# A helical minibinder against a bacterial hemerythrin-like protein

The starting design is a 78-residue minibinder that sets two helices against a largely helical face of its target, a bacterial hemerythrin-like domain-containing protein.

Target sequence: MEPNEEISQALDEARQRRKTLHDAIVHLEKSISSPAAGRIPDWTASVLKEMTEVRDAFGQHVMVTEKPDGLYDEILERAPRLETNVRRLREEHPEIVQRIDDTITRLEQVEIGEDTWPLEEARDDLQRFMGSVIRHRQRGADLVWEAYNVDIGGIE

Starting design: NDEGLLDPKEKKWRERIYKETKEILAAARERLKELEEEQEPGSDQVQDQKETVSLAYHKVQFLKEELEQNEKLRRARQ

Along the binder's first helix, Glu10, Trp13, Arg14 and Arg16 meet the target between Ser33 and Ala37 and around Arg123. On its second helix, Asp44, Asp48 and Glu51 face the target's Arg15, Arg18 and Arg137, while Leu55 rests against target Val26 and Ile134. All structures here, and all verdicts on whether a change strengthens, weakens or maintains binding, are computed rather than measured.

Each design is compared with its parent, the best design up to that point.

## 1. D44K

D44K is predicted to be severely damaging. In the parent, binder Asp44 forms a salt bridge with target Arg15 and lies against target Val144. With lysine there, the binder cannot be placed reliably. The likely cause is that a positive side chain beside an arginine turns attraction into repulsion. Aspartate stays.

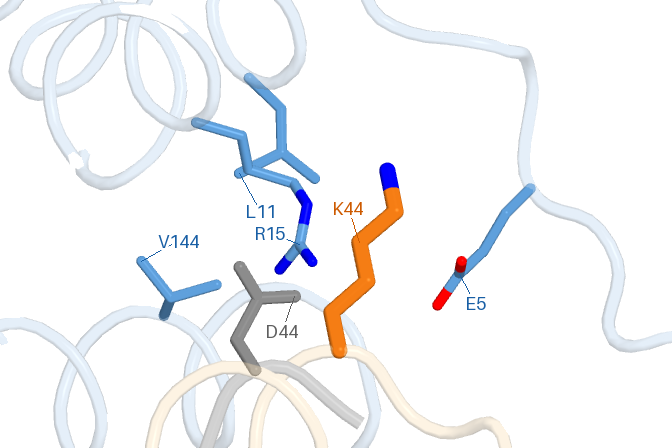
D44K is shown near target Leu11, Arg15 and Val144, with the old side chain gray, the new one orange and the target's residues blue. These views use one predicted model apiece and draw its polar contacts as dashes; some don't hold up in repeat predictions, and the text doesn't count them.

## 2. R14H

With R14H, the design comes out far ahead in the prediction and becomes the parent. Binder Arg14 hydrogen-bonds to the backbone of target Ser33, but brings its charge close to target Arg123. Histidine keeps the bond and also nestles against Ser33. Because it is shorter and mostly neutral, it probably relieves the repulsion.

Elsewhere, binder Leu6 gains contact with target Pro35, and binder Glu10 with target Leu119 and Arg123. Binder Arg31 loses its interactions with target Gln138 and Asp142, and binder Phe62 leaves Ser33.

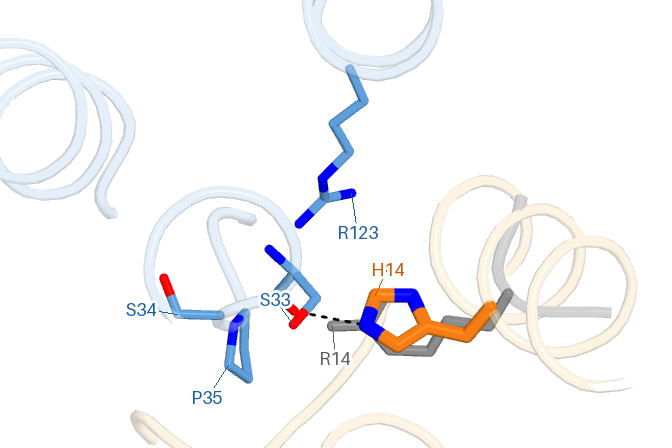
R14H is shown with target Ser33, Pro35 and Arg123.

## 3. D48N, L55R and L63D

Combining D48N, L55R and L63D gives a design that ranks far lower, so the parent stands. Binder Asp48 normally pairs with target Arg137, binder Leu55 sits among target His22, Ile25, Val26 and Ile134, and binder Leu63 only grazes target Ser33. The variant has no dependable placement. Forcing arginine into a mostly nonpolar patch is a plausible cause, as is losing the salt bridge, but the effects cannot be separated.

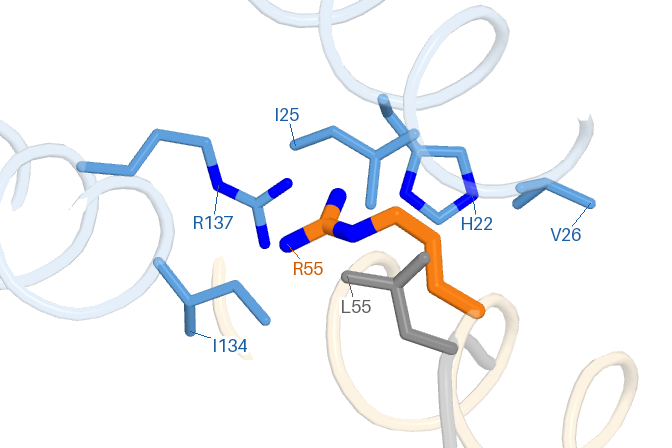
L55R is overlaid on the parent's pose, among target His22, Ile25, Val26 and Ile134.

## 4. E51M

E51M is expected to help and is carried forward. Binder Glu51 forms salt bridges with target Arg18 and Arg137 and touches target His22. Methionine gives up the bridges and lies against all of these residues as well as target Lys19. Binder Asp48 also gains contacts with target Arg137 and Gln138. Arginine and lysine carry their charges on long hydrocarbon stems, and covering those stems may be worth more here than exposed ion pairs.

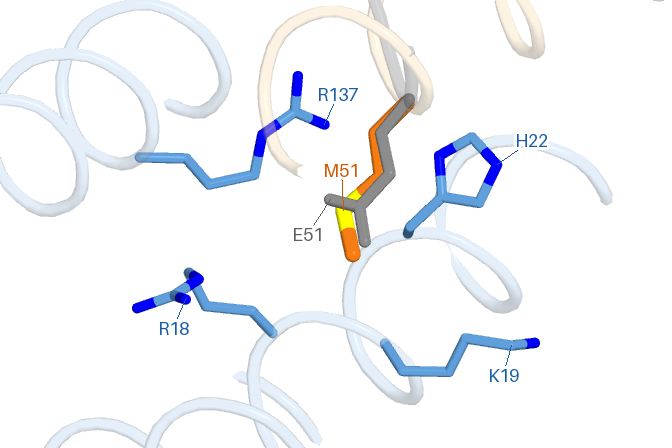
E51M is shown among target Arg18, Lys19, His22 and Arg137.

## 5. E3K, R31M and Q45E

The predicted effect of E3K, R31M and Q45E together is strongly negative, and none is kept. Binder Glu3 and Arg31 make only glancing contact in the parent, whereas binder Gln45 hydrogen-bonds to target Asp142 and leans on target Trp145. No convincing complex emerges for the variant. Glutamate at position 45 would replace a hydrogen-bond donor with an acid facing another acid, which makes it the leading suspect, though it is not tested alone.

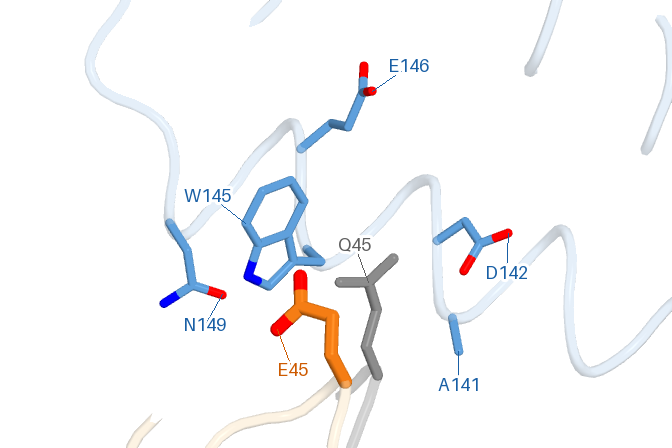
Q45E is overlaid on the parent's pose, near target Asp142, Trp145 and Glu146.

## 6. G42E

G42E is predicted to be tolerated, with no clear gain, and the parent is retained. This binder loop position only brushes target Arg15 with either residue. The added carboxylate forms no salt bridge, consistent with a site at the margin of the interface.

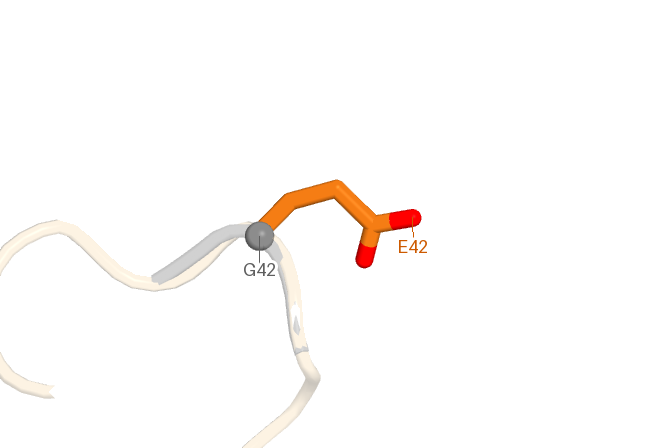
G42E is shown with no target residue close enough to be drawn.

## 7. H14F, D44E and M51D

The design carrying H14F, D44E and M51D comes out behind in the prediction and is set aside. Binder Phe14 touches target Ser33 and Pro35 but cannot make histidine's hydrogen bond, and nearby binder Glu10 loses packing against target Ala36, Ala37 and Leu119. Binder Glu44 preserves the salt bridges to target Arg15 and Arg18. Binder Asp51 pairs with target Arg137 and still touches His22, but no longer covers target Arg18 and Lys19. The losses around positions 14 and 51 could each contribute.

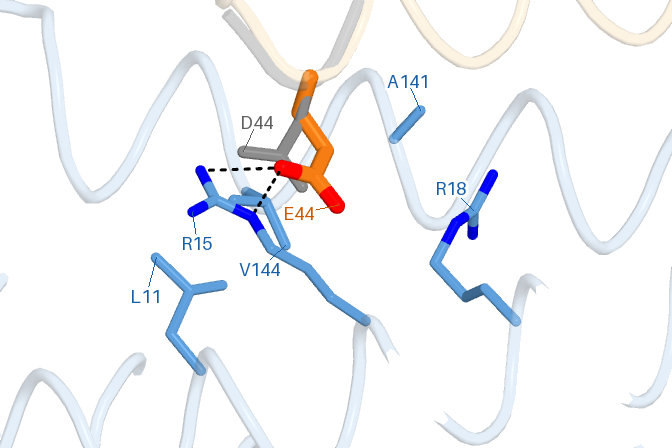
D44E is shown with target Arg15, Arg18, Ala141 and Val144.

## 8. Q45Y, M51Q and L63H

Together, Q45Y, M51Q and L63H are expected to hurt badly, leaving the parent in place. They replace the binder glutamine that bonds to target Asp142, the methionine between target Arg18 and Arg137, and a peripheral leucine. Tyrosine may be too bulky, or glutamine too polar for methionine's site. The variant's position on the target is too uncertain for contacts to settle the matter.

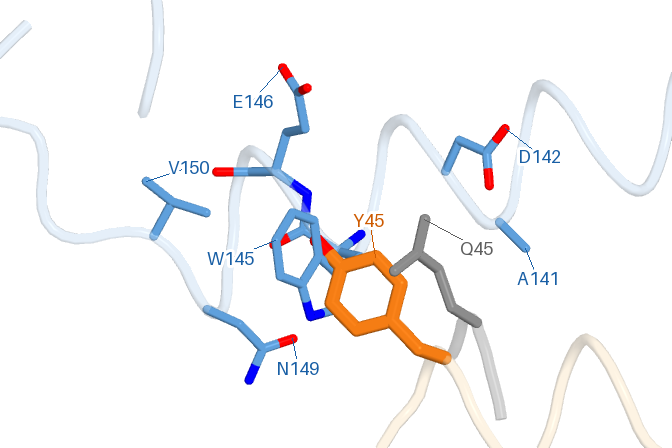
Q45Y is overlaid on the parent's pose, near target Asp142, Trp145 and Asn149.

## 9. K9A

K9A ranks about level with the parent and is not adopted. Binder Lys9 scarcely reaches target Glu120, and alanine makes no lasting contact. The opposite charges apparently meet too loosely to contribute much.

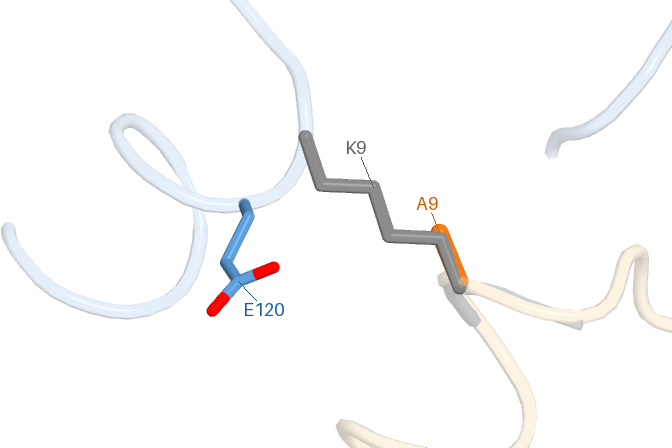
K9A is shown with target Glu120.

## 10. G42E, M51L and E66A

The combination of G42E, M51L and E66A is predicted to be advantageous, and all three pass into the new parent. Binder Leu51 keeps methionine's contacts with target Arg18, His22 and Arg137, though not Lys19. Binder Glu42 remains marginal, and alanine at 66 trades packing against target Pro35 for a faint touch on Ser33. Binder Asp44 gains packing against target Arg18, while binder Lys59 loses its hydrogen bond to target Gln127.

Since G42E alone is neutral, the other changes are likelier sources of the gain. Leucine may fill its site with less loss of flexibility, but the contacts offer no clear explanation.

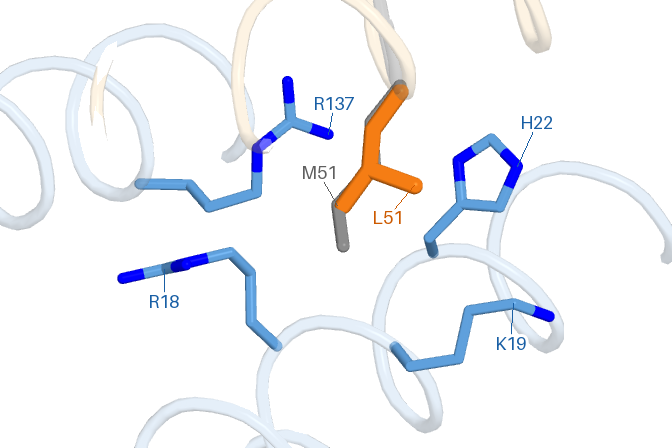
M51L is shown among target Arg18, Lys19, His22 and Arg137.

## 11. R16Y, D44I and K59Y

With R16Y, D44I and K59Y, the design falls far behind in the prediction and is dropped. Each replaced binder residue is salt-bridged in the parent: Arg16 to target Glu120 and Asp124, Asp44 to target Arg15 and Arg18, and Lys59 to target Glu29. The variant finds no well-defined binding mode. Bulky, uncharged replacements probably leave these target charges poorly matched, though no single change can be blamed.

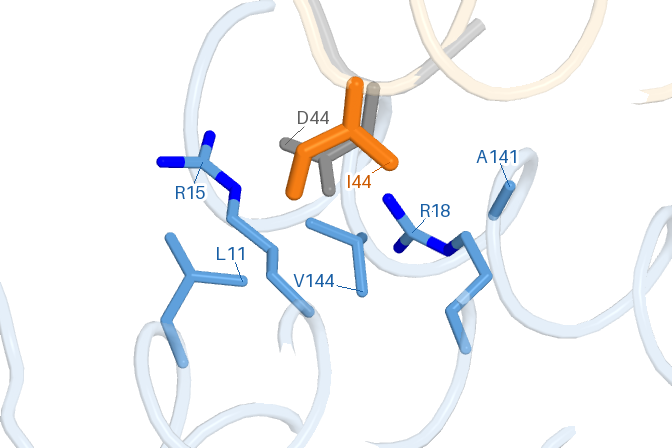
D44I is overlaid on the parent's pose, near target Arg15, Arg18 and Val144.

## 12. D44N

The predicted effect of D44N is neutral, and the parent keeps aspartate. Binder Asn44 replaces the salt bridges to target Arg15 and Arg18 with hydrogen bonds and stays against target Val144. A backbone hydrogen bond also appears between binder Glu42 and target Arg15. Read alongside D44K, this suggests that the site suits a hydrogen-bond acceptor and does not require a negative charge.

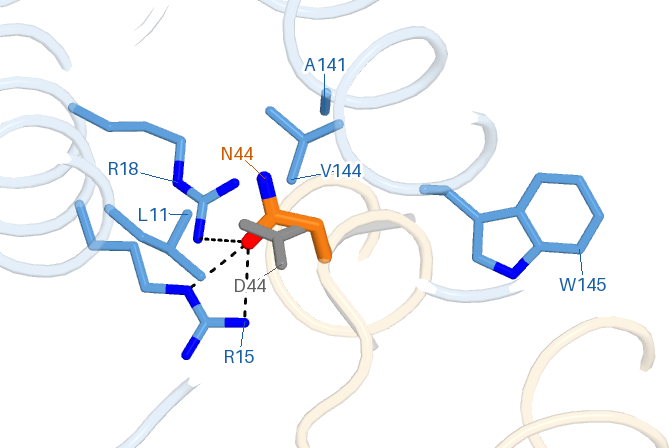
D44N is shown with target Arg15, Arg18 and Val144.

## 13. L63K

L63K comes out even in the prediction and is not carried forward. Where leucine hardly meets target Ser33, binder Lys63 rests against it, hydrogen-bonds to it and forms a salt bridge with target Glu29. Binder Lys59, however, loses its own bridge to Glu29 while regaining a bond to target Gln127. One lysine takes over the other's partner, which may explain the lack of net gain.

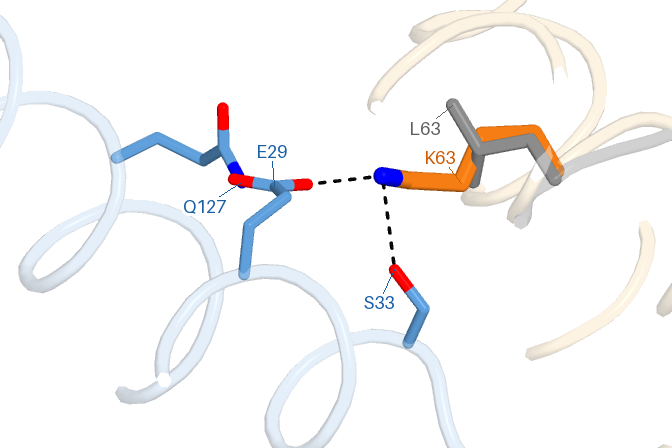
L63K is shown with target Glu29, Ser33 and Gln127.

## 14. L6K

L6K ranks lower, so leucine stays. Binder Leu6 lies against the nonpolar ring of target Pro35, whereas lysine finds no stable partner. Binder Leu5 and Glu10 take up contact with the proline, and Glu10 loses its packing against target Ala37. This rearrangement seems not to replace what the original leucine provides.

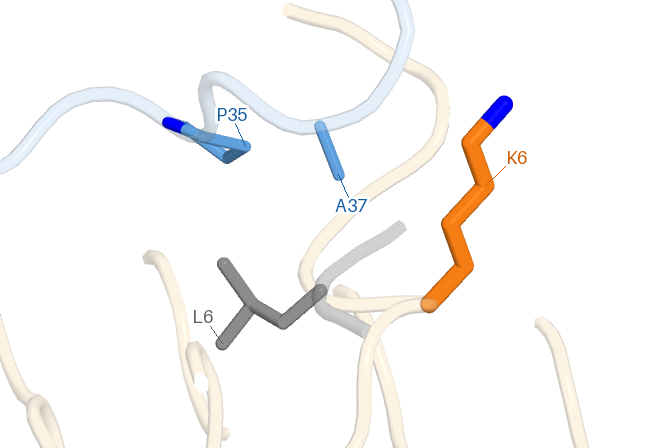
L6K is shown with target Pro35 and Ala37.

## 15. Q39E, Q45R and K59R

Q39E, Q45R and K59R are predicted to be tolerated as a set, and the parent is unchanged. Binder Glu39 keeps the hydrogen bond and packing with target Trp145, and binder Arg59 keeps the salt bridge to target Glu29. Binder Arg45 still leans on Trp145 but loses the bond to target Asp142. That bond thus appears dispensable here, so its loss alone is unlikely to explain designs 5 and 8.

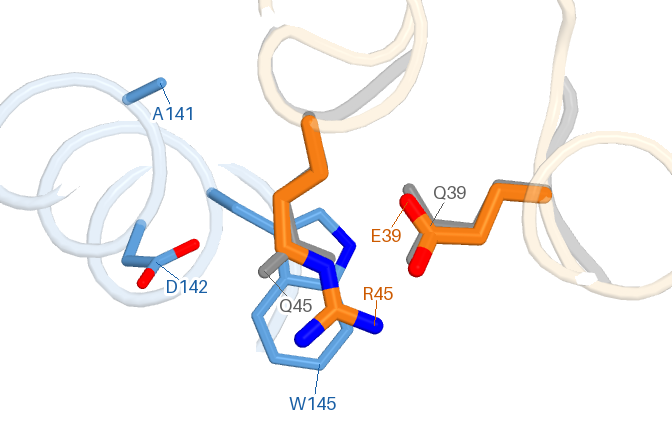
Q45R and Q39E are shown with target Ala141, Asp142 and Trp145.

## 16. E10W, W13S and S54Y

E10W, W13S and S54Y are jointly predicted to be very damaging and are not kept. In the parent, binder Glu10 bonds to the backbone of target Ala36 and Ala37 and pairs with target Arg123. Binder Trp13 spreads across target Ser33, Glu120, Arg123 and Gln127 and bonds to Asp124. Neither replacement holds on to the target, and the binder sits differently. Binder Tyr54 meets target Val26 and Glu29 in place of serine's hydrogen bond to target His22. Loss of the first helix's anchors is a reasonable explanation, although the tyrosine may contribute.

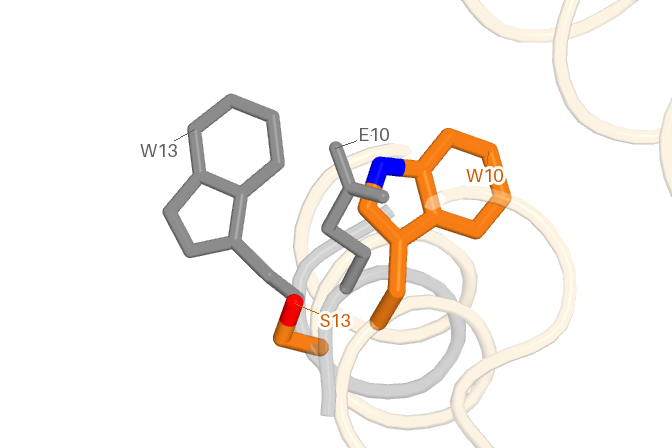
E10W and W13S are shown with the parent overlaid on the new pose and no target residue close enough to be drawn.

## The resulting design and the target's preferences

Design 10 is the best overall and ranks far higher than the start in the prediction. It differs from the start by R14H, G42E, E51L and E66A.

Final design: NDEGLLDPKEKKWHERIYKETKEILAAARERLKELEEEQEPESDQVQDQKLTVSLAYHKVQFLKEALEQNEKLRRARQ

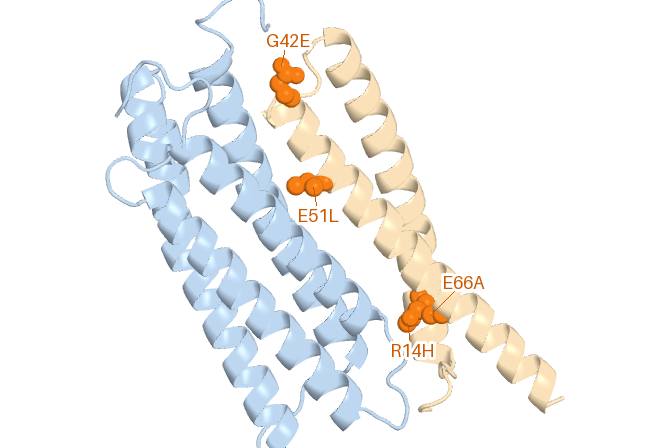
The whole complex is shown with the target pale blue, the binder pale orange and the side chains changed by R14H, G42E, E51L and E66A as orange spheres.

Around the target's Ser33 to Ala37 stretch and Arg123, the predictions favor a nonpolar residue at binder position 6 and a compact, mostly neutral hydrogen-bond donor at 14. Binder Glu10, Trp13 and Arg16 supply an acid, a broad aromatic face and a positive charge, though their importance is inferred from contacts and grouped changes.

Along the binder's second helix, the predictions favor a hydrogen-bond acceptor at 44 and methionine or leucine at 51, despite the surrounding target arginines. With less direct support, they favor keeping an acid at 48, a nonpolar residue at 55, lysine or arginine at 59, and glutamine or arginine at 45 against target Trp145. Binder positions 9 and 42 appear to matter little.

The clearest things to avoid are lysine at binder position 6 or 44 and arginine at 14. Grouped changes also caution against a charge at 55, an acid or bulky ring at 45, and removing several salt bridges at once.